The target is a bacterial pseudaminic acid biosynthesis-associated methylase.

Target sequence: MIEFGANRGMNLQALQLLMPSTKQNAIEINDTAVAELQKIIPLEHIFHQSILAWSSPQQWDLTLIKGVLIHINPDELANVYQKLVGSCKKYLLLVEYYNPSPMMVSYRGHSERLYKRDFAGEIMASYPQMKLINYGFMYKGDKNFPQDDLTYFLLEKNPSTQ

Starting nanobody, numbered sequentially along the chain: QVQLVESGGGLVQAGDSLTLSCAASGRTRGTLSYGWFRQHPGKEREFVASIFVISDSTYYADSVKGRFTISRDDVKNMVYLQMNSLKPEDTAVYYCAALRRLMGLRSPEEADYWGQGTQVTVSS

Co-folded model of the target and the binder:
């Protein structure tokens, strides 16, 4: 598998419980995060670079992106989508803030921007080989479910007959 | 929305092998785990084995580890339980189960769909 923007590898550690025999790879630009990642996966499985600059002819059985697309400038999303689909052999797992229409959220005097949109829907519109097979909410155990906006979408590339 | 039909149960002797099959049909795309559970007479269903669809990662109860193997055929929508070195303690009704949530299947409460069960009887 490969994770786009793996940070310190918290998602890779959680997936180790579900998929203990799966070889894990990561794309991460932050030096401190890469130092923490090396404690979890071999350095040769870490692409220490920007997702925007990253390119590979390799495909992985699972491609994961969580909490990254929301930070990408909309002008770059088409490029990132191409890399996600291109790296995906069978499954693409998106874990992002969902909104049916594009929305920009600004806070702290416009110093940070979040781009909520239908990332899964946009990928499927541009890549008809990608089919939605499951989705759900990511629960963290708050009384008000503060993650109602955080949703996983599981896409399958070129599914067999159904 | 997912139908599960077990087969391959029967009467065998201790030390024998048996293969259980589970045919999955209906909306099988989006099932993320399959598992086998068993119910001894007068007991609750207990976990036997499960397989996570994305990676084919497998899990076993300690009582069957090294004797039982779960596998699946994605093309045929089949789930199998190979049972080797069977013991009288393995006598139970065996159930196929499916889970559509992004999690491991380890307990009966987690399953979304159940088969009808198949009887396995191991005599000494």
């Amino acid at each position: 598998m490969i994770e786009f923007g793996a940070n310190r590898g918290m998602n890779l550690q959680a997936l180790q419980l579900l998929m203990p025999s799966t070889k894990q790879n990561a794309i991460e630009i932050n030096d401190t995060a890469v130092a923490e990642l090396q404690k979890i996966i071999p350095l040769e499985h870490i692409f220490h670079q920007s997702i925007l600059a990253w390119s590979s002819p390799q495909q992985w059985d699972l491609t994961l992106i969580k909490g990254v697309l929301i930070h990408i400038n909309p002008d770059e999303l088409a490029n990132v989508y191409q890399k996600l689909v291109g790296s995906c052999k069978k499954y693409l797992l998106l874990v992002e803030y969902y909104n049916p229409s594009p929305m920009m959220v600004s806070y702290r005097g416009h110093s940070e921007r979040l781009y909520k949109r239908d990332f899964a829907g946009e990928i499927m519109a541009s890549y008809p080989q990608m089919k939605l097979i499951n989705y759900g909410f990511m629960y963290k155990g708050d009384k008000n479910f503060p993650q109602d906006d955080l949703t996983y979408f599981l896409l399958e590339k070129n599914p067999s007959t159904q | 929305q997912v139908q599960l039909v077990e087969s391959g149960g029967g009467l065998v002797q201790a030390g024998d092998s048996l293969t259980l099959s589970c045919a999955a049909s209906g909306r099988t795309r989006g099932t993320l785990s399959y598992g086998w559970f068993r119910q001894h007479p007068g007991k609750e269903r207990e976990f036997v084995a499960s397989i996570f669809v994305i990676s084919d990662s497998t899990y076993y109860a300690d009582s069957v580890k090294g004797r039982f193997t779960i596998s699946r055929d994605d093309v045929k929508n089949m789930v199998y339980l190979q049972m080797n070195s069977l013991k009288p303690e393995d006598t139970a009704v065996y159930y196929c189960a499916a889970l559509r949530r992004l999690m491991g299947l380890r307990s009966p409460e987690e399953a979304d769909y159940w088969g009808q069960g198949t009887q396995v009887t191991v005599s000494s």

Nothing here is measured: all structures and binding effects are computational predictions.

The verdict on F to T at position 52, in the binder's CDR2, is sharply reduced predicted binding. In the starting design, which is the first reference, F52 rests against target L18 and M19. With threonine, the binder has no reliable placement. A small polar side chain probably cannot cover this hydrophobic pair as a ring does.

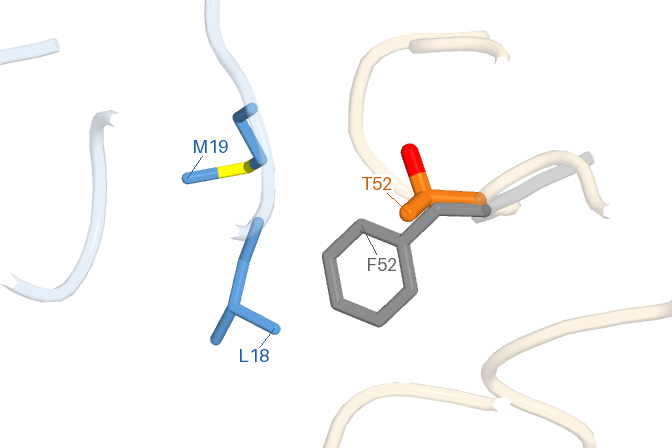
F to T at position 52 beside target L18 and M19, with the old side chain gray, the new one orange and target residues blue. Throughout, dashed lines are the polar contacts of just the one model drawn; only those that persist from model to model count as bonds in the text.

The design combining S to T at position 55, S to N at position 57 and R to T at position 106 looks like a large step backward in the prediction. In the reference, S55 contacts target M19, S57 grazes L18, M19 and P20, and R106 in CDR3 brushes L17. The new complex is too uncertain to interpret, and no single substitution can be blamed.

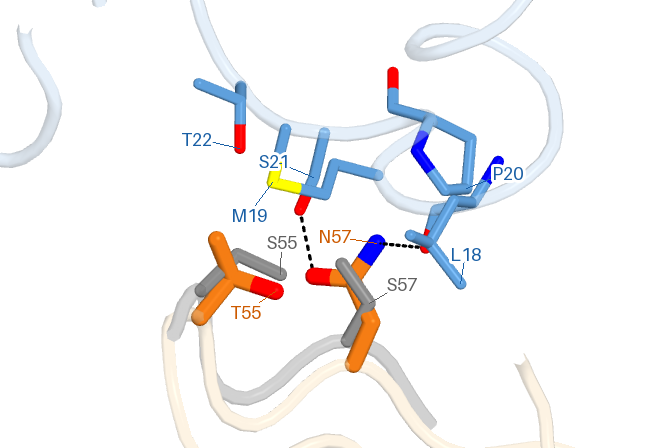
S to N at position 57 and S to T at position 55, with target L18 through T22.

For L to Y at position 102, in CDR3, the computed effect on binding is strongly destabilizing. Binder L102 sits against the target's strand residues L93 and Y152, whereas the tyrosine design finds no dependable position. The longer ring and its hydroxyl may not fit a site that suits leucine.

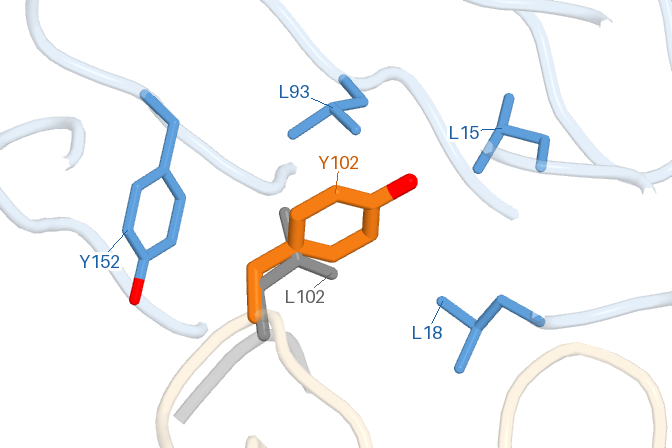
L to Y at position 102, with target L15, L18, L93 and Y152.

Changing S to D at position 57, in CDR2, seems to help predicted binding. Where serine only skims the target, aspartate settles against M19, P20 and S21 and hydrogen-bonds to both the backbone and side chain of S21. The carboxylate's reach and its acceptor oxygens plausibly outweigh the losses elsewhere: binder I54 leaves target L62, and framework D74 loses its salt bridge to target K90. This design becomes the reference.

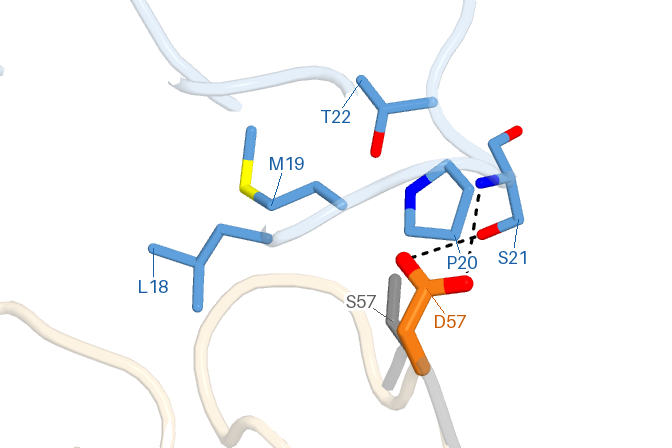
S to D at position 57, with target L18 through T22.

With D57 in place, the verdict on F to T at position 52 is reduced predicted binding. Threonine gives up target M19 and only brushes L18. Binder L102 now meets L18 but loses L93 and Y152, and binder I54 loses L154. The ring appears to help seat the neighboring side chains too.

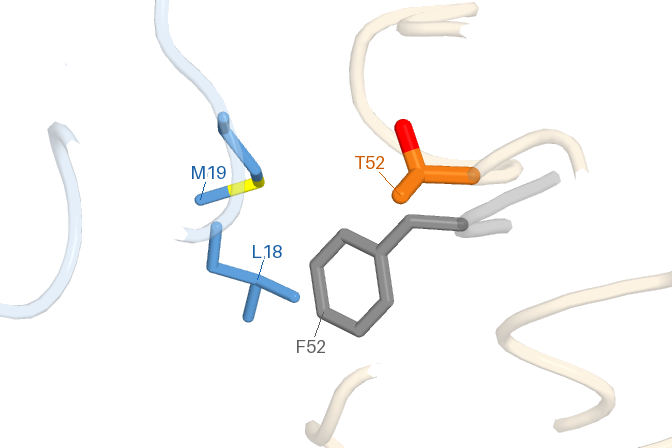
F to T at position 52, with target L18 and M19.

The design with I to L at position 54, S to F at position 55 and M to L at position 103 looks like a wash for predicted binding. Binder L54 keeps isoleucine's contacts with target M19, Y91 and L154, and position 103 still just grazes L18. F55 extends beyond M19 to target T22, D61, L62 and Y91. Binder R29 gains a hydrogen bond to the target's L132 backbone, while D57 fits less closely against S21. The broader contact brings no net gain, so the reference stays.

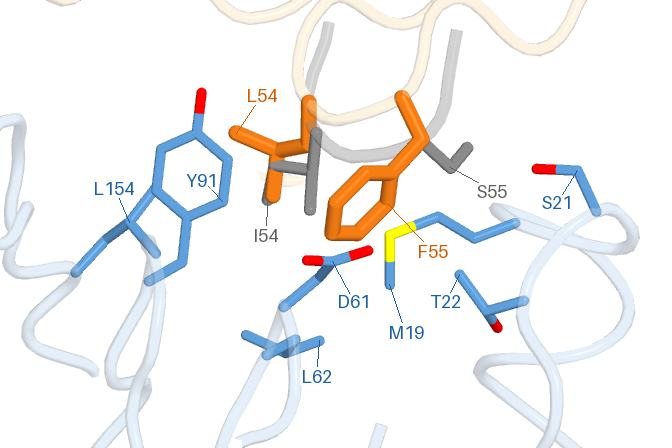
S to F at position 55 and I to L at position 54, with target M19, T22, D61, L62, Y91 and L154.

Together, L to S at position 32, F to V at position 52 and R to H at position 100 are predicted to be strongly destabilizing for binding. In the reference, L32 in CDR1 touches target L154, F52 covers L18 and M19, and R100 in CDR3 makes a backbone hydrogen bond with N134. The new design cannot be placed with confidence. Losing hydrophobic bulk is a plausible cause, though the substitutions cannot be separated.

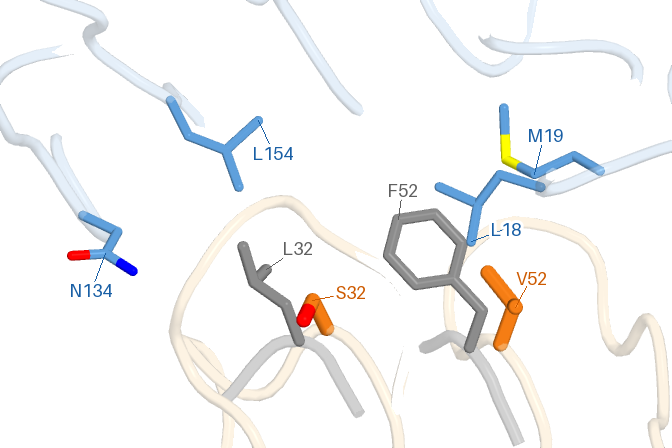
F to V at position 52 and L to S at position 32, with target L18, M19, N134 and L154.

On its own, changing I to L at position 54 seems to do almost nothing to predicted binding. Leucine retains target Y91 and L154 but lets go of M19. This hydrophobic surface apparently accepts either isomer, and the reference keeps I54.

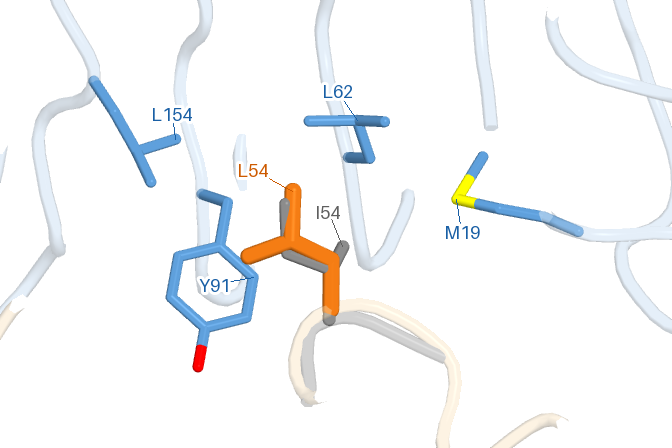
I to L at position 54, with target M19, L62, Y91 and L154.

The verdict on G to P at position 30, Y to W at position 59 and G to T at position 104 is improved predicted binding. Binder P30 preserves glycine's backbone hydrogen bond with target N134 and may stiffen CDR1. W59 trades tyrosine's hydrogen bonds to the target's L17 and L18 backbone for contact with L18 and P20. T104 leans on L18, which glycine hardly reaches, and binder L32 gains contact with N134. Fuller coverage around L18 could explain the gain, but the credit belongs to the set. All three substitutions enter the reference.

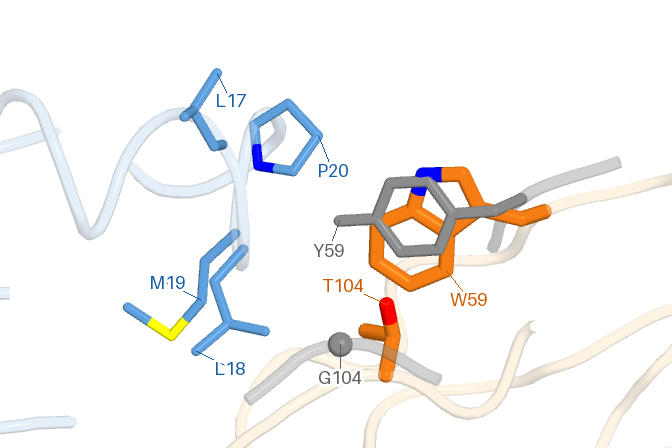
Y to W at position 59 and G to T at position 104, with target L17 through P20.

The design with R to K at position 29, in CDR1, looks like an improvement in the prediction. Arginine lies against target I133, P159 and Q162. Lysine keeps I133, releases the other two and forms a salt bridge with E156. Both side chains are positive, so the benefit probably comes from where the shorter one places its charge. K29 is carried into the reference.

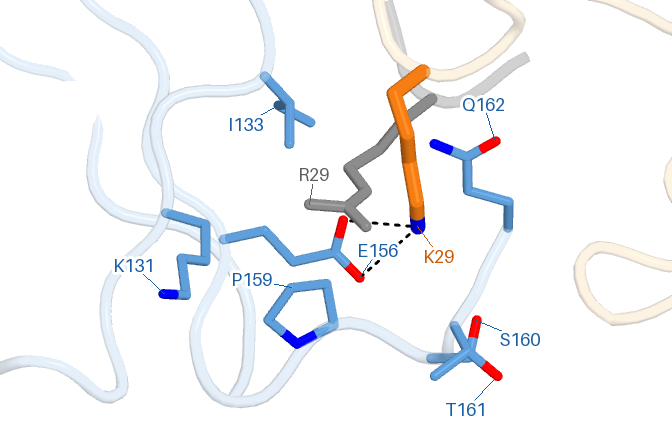
R to K at position 29, with target I133, E156, P159 and Q162.

On this reference, F to T at position 52 is computed to be strongly destabilizing for binding. Threonine again loses target M19 and keeps only a glancing contact with L18. Binder L32 also leaves N134, and L102 leaves Y152. The accumulated substitutions do not appear to replace what the ring provides.

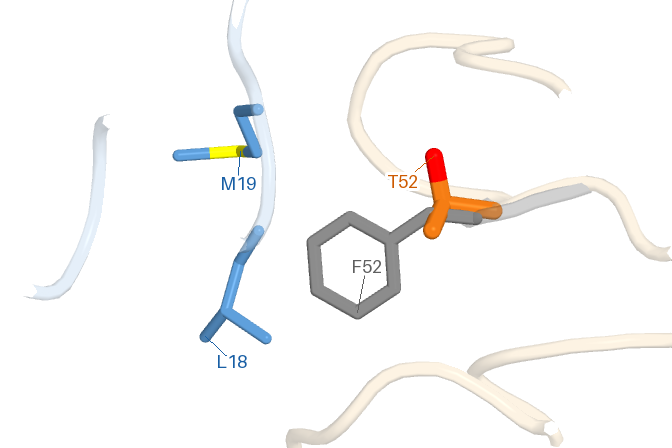
F to T at position 52, with target L18 and M19.

Changing D to L at position 57 seems to hurt predicted binding badly. Aspartate holds the target's M19 to S21 loop, and with leucine no trustworthy arrangement emerges. Leucine has a similar shape but cannot accept side-chain hydrogen bonds from S21, which suggests that filling the space is not enough.

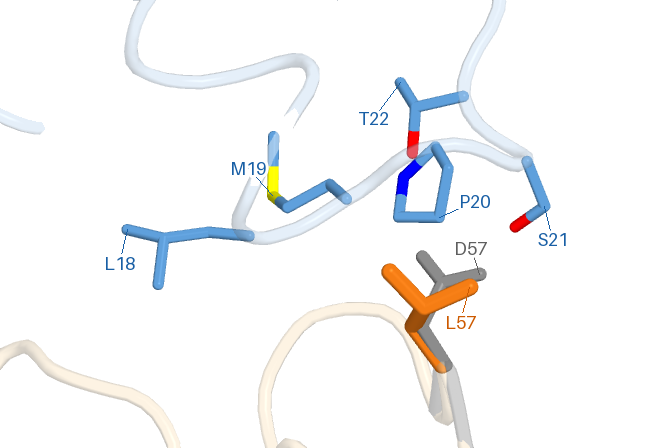
D to L at position 57, overlaid on the reference pose, with target L18 through T22.

The verdict on S to F at position 55 alone is greatly reduced predicted binding. The ring keeps serine's contact with target M19 and adds T22, D61 and L62, while binder D57 loses its close fit against S21. Like-charge approaches between the binder's R72 and D74 and the target's K90 and E156 disappear, which should be favorable, so the contacts do not fully explain the drop. F55 was part of a neutral combination on an earlier reference, so its effect may depend on its surroundings.

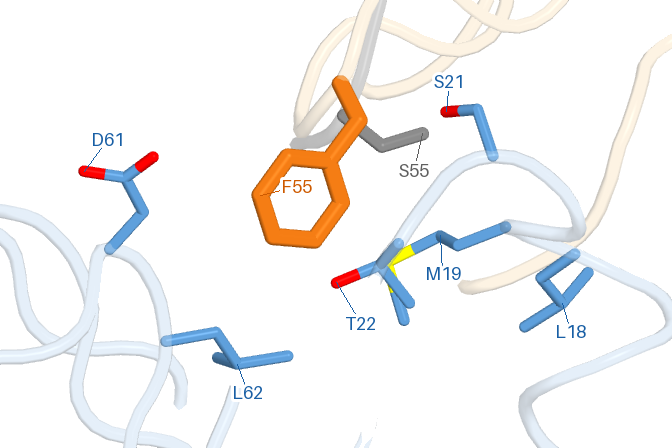
S to F at position 55, with target M19, S21, T22, D61 and L62.

The design with M to R at position 103, in CDR3, looks like a wash in the prediction. Both side chains only skim target L18. The position is probably peripheral enough to tolerate a charge, and the reference keeps M103.

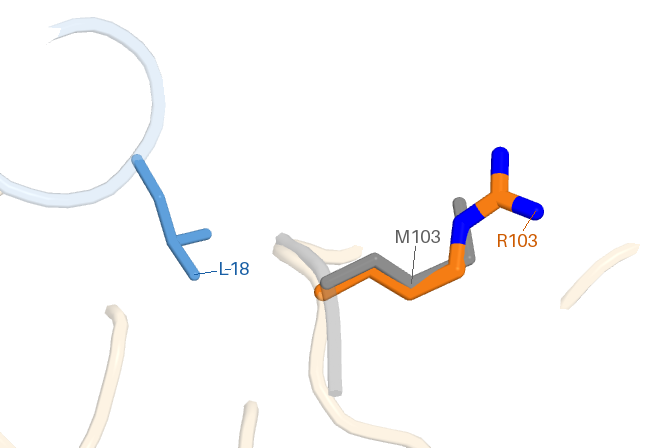
M to R at position 103, with target L18.

The combination of L to N at position 32, V to Y at position 53 and S to I at position 55 is predicted to be strongly destabilizing for binding. In the reference, L32 meets target N134, V53 brushes Y91 and S55 touches M19. The new binder's placement is unresolved. A polar residue in CDR1 or crowding in CDR2 could be responsible, and this design cannot distinguish them.

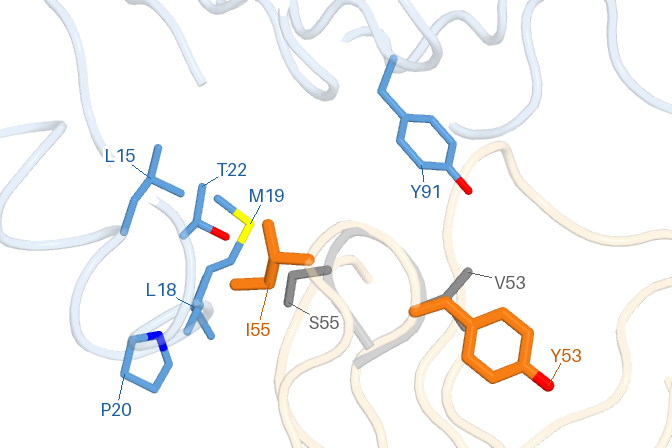
S to I at position 55 and V to Y at position 53, overlaid on the reference pose, with target L18, M19, T22 and Y91.

Changing D to P at position 57 seems to hurt predicted binding severely. Proline keeps target M19 but loses P20, S21 and the hydrogen bonds, and binder S55 slips off M19. As with leucine, the missing carboxylate is a likely cause, and proline may also distort CDR2.

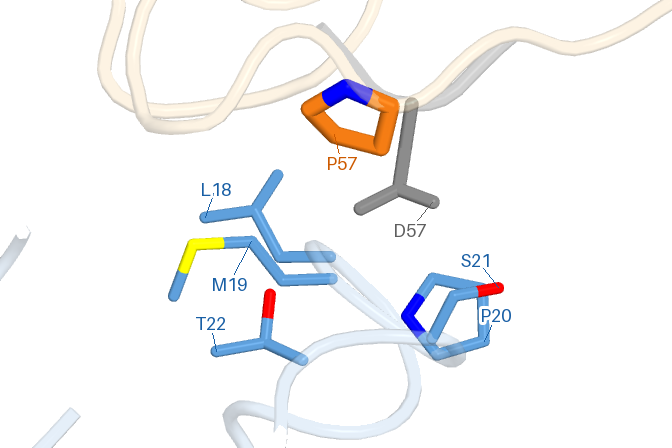
D to P at position 57, with target L18 through T22.

The best design overall is the last reference, carrying K29, P30, D57, W59 and T104. Its predicted binding is far better than that of the start, and its interface is modelled with confidence.

Final sequence: QVQLVESGGGLVQAGDSLTLSCAASGRTKPTLSYGWFRQHPGKEREFVASIFVISDDTWYADSVKGRFTISRDDVKNMVYLQMNSLKPEDTAVYYCAALRRLMTLRSPEEADYWGQGTQVTVSS

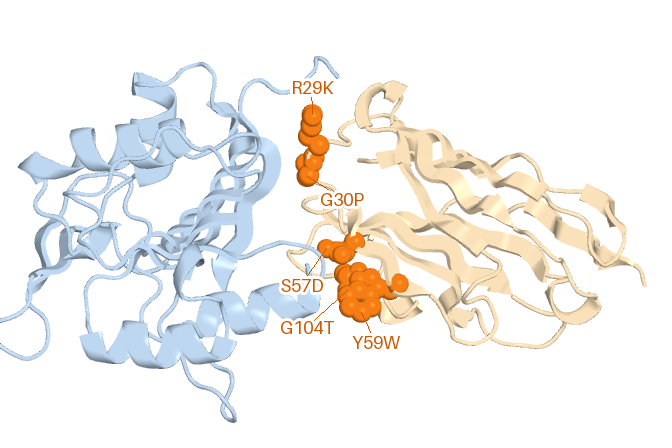
The final complex, with the target pale blue, the binder pale orange and the side chains that differ from the start as orange spheres.

The predictions favor a binder that covers the target's L18 to S21 stretch while holding the neighboring strands. CDR2 carries much of this, with a large hydrophobic ring at position 52 over target L18 and M19, aspartate at 57 to hydrogen-bond with S21, and isoleucine or leucine at 54 against Y91 and L154. On the strands, the predictions favor lysine at 29 paired with target E156 and leucine at 102 against Y152, while P30 and R100 keep backbone hydrogen bonds with N134. P30, W59 and T104 are supported only as a group.

The predictions argue against threonine at 52, leucine or proline at 57, and tyrosine at 102. Keeping serine at 55 and leucine at 32 is the safer choice, although most of that evidence comes from combined substitutions. Position 103 tolerates change without predicted gain. Framework R72 and D74 remain near like charges on target K90 and E156, and substitutions there are untested.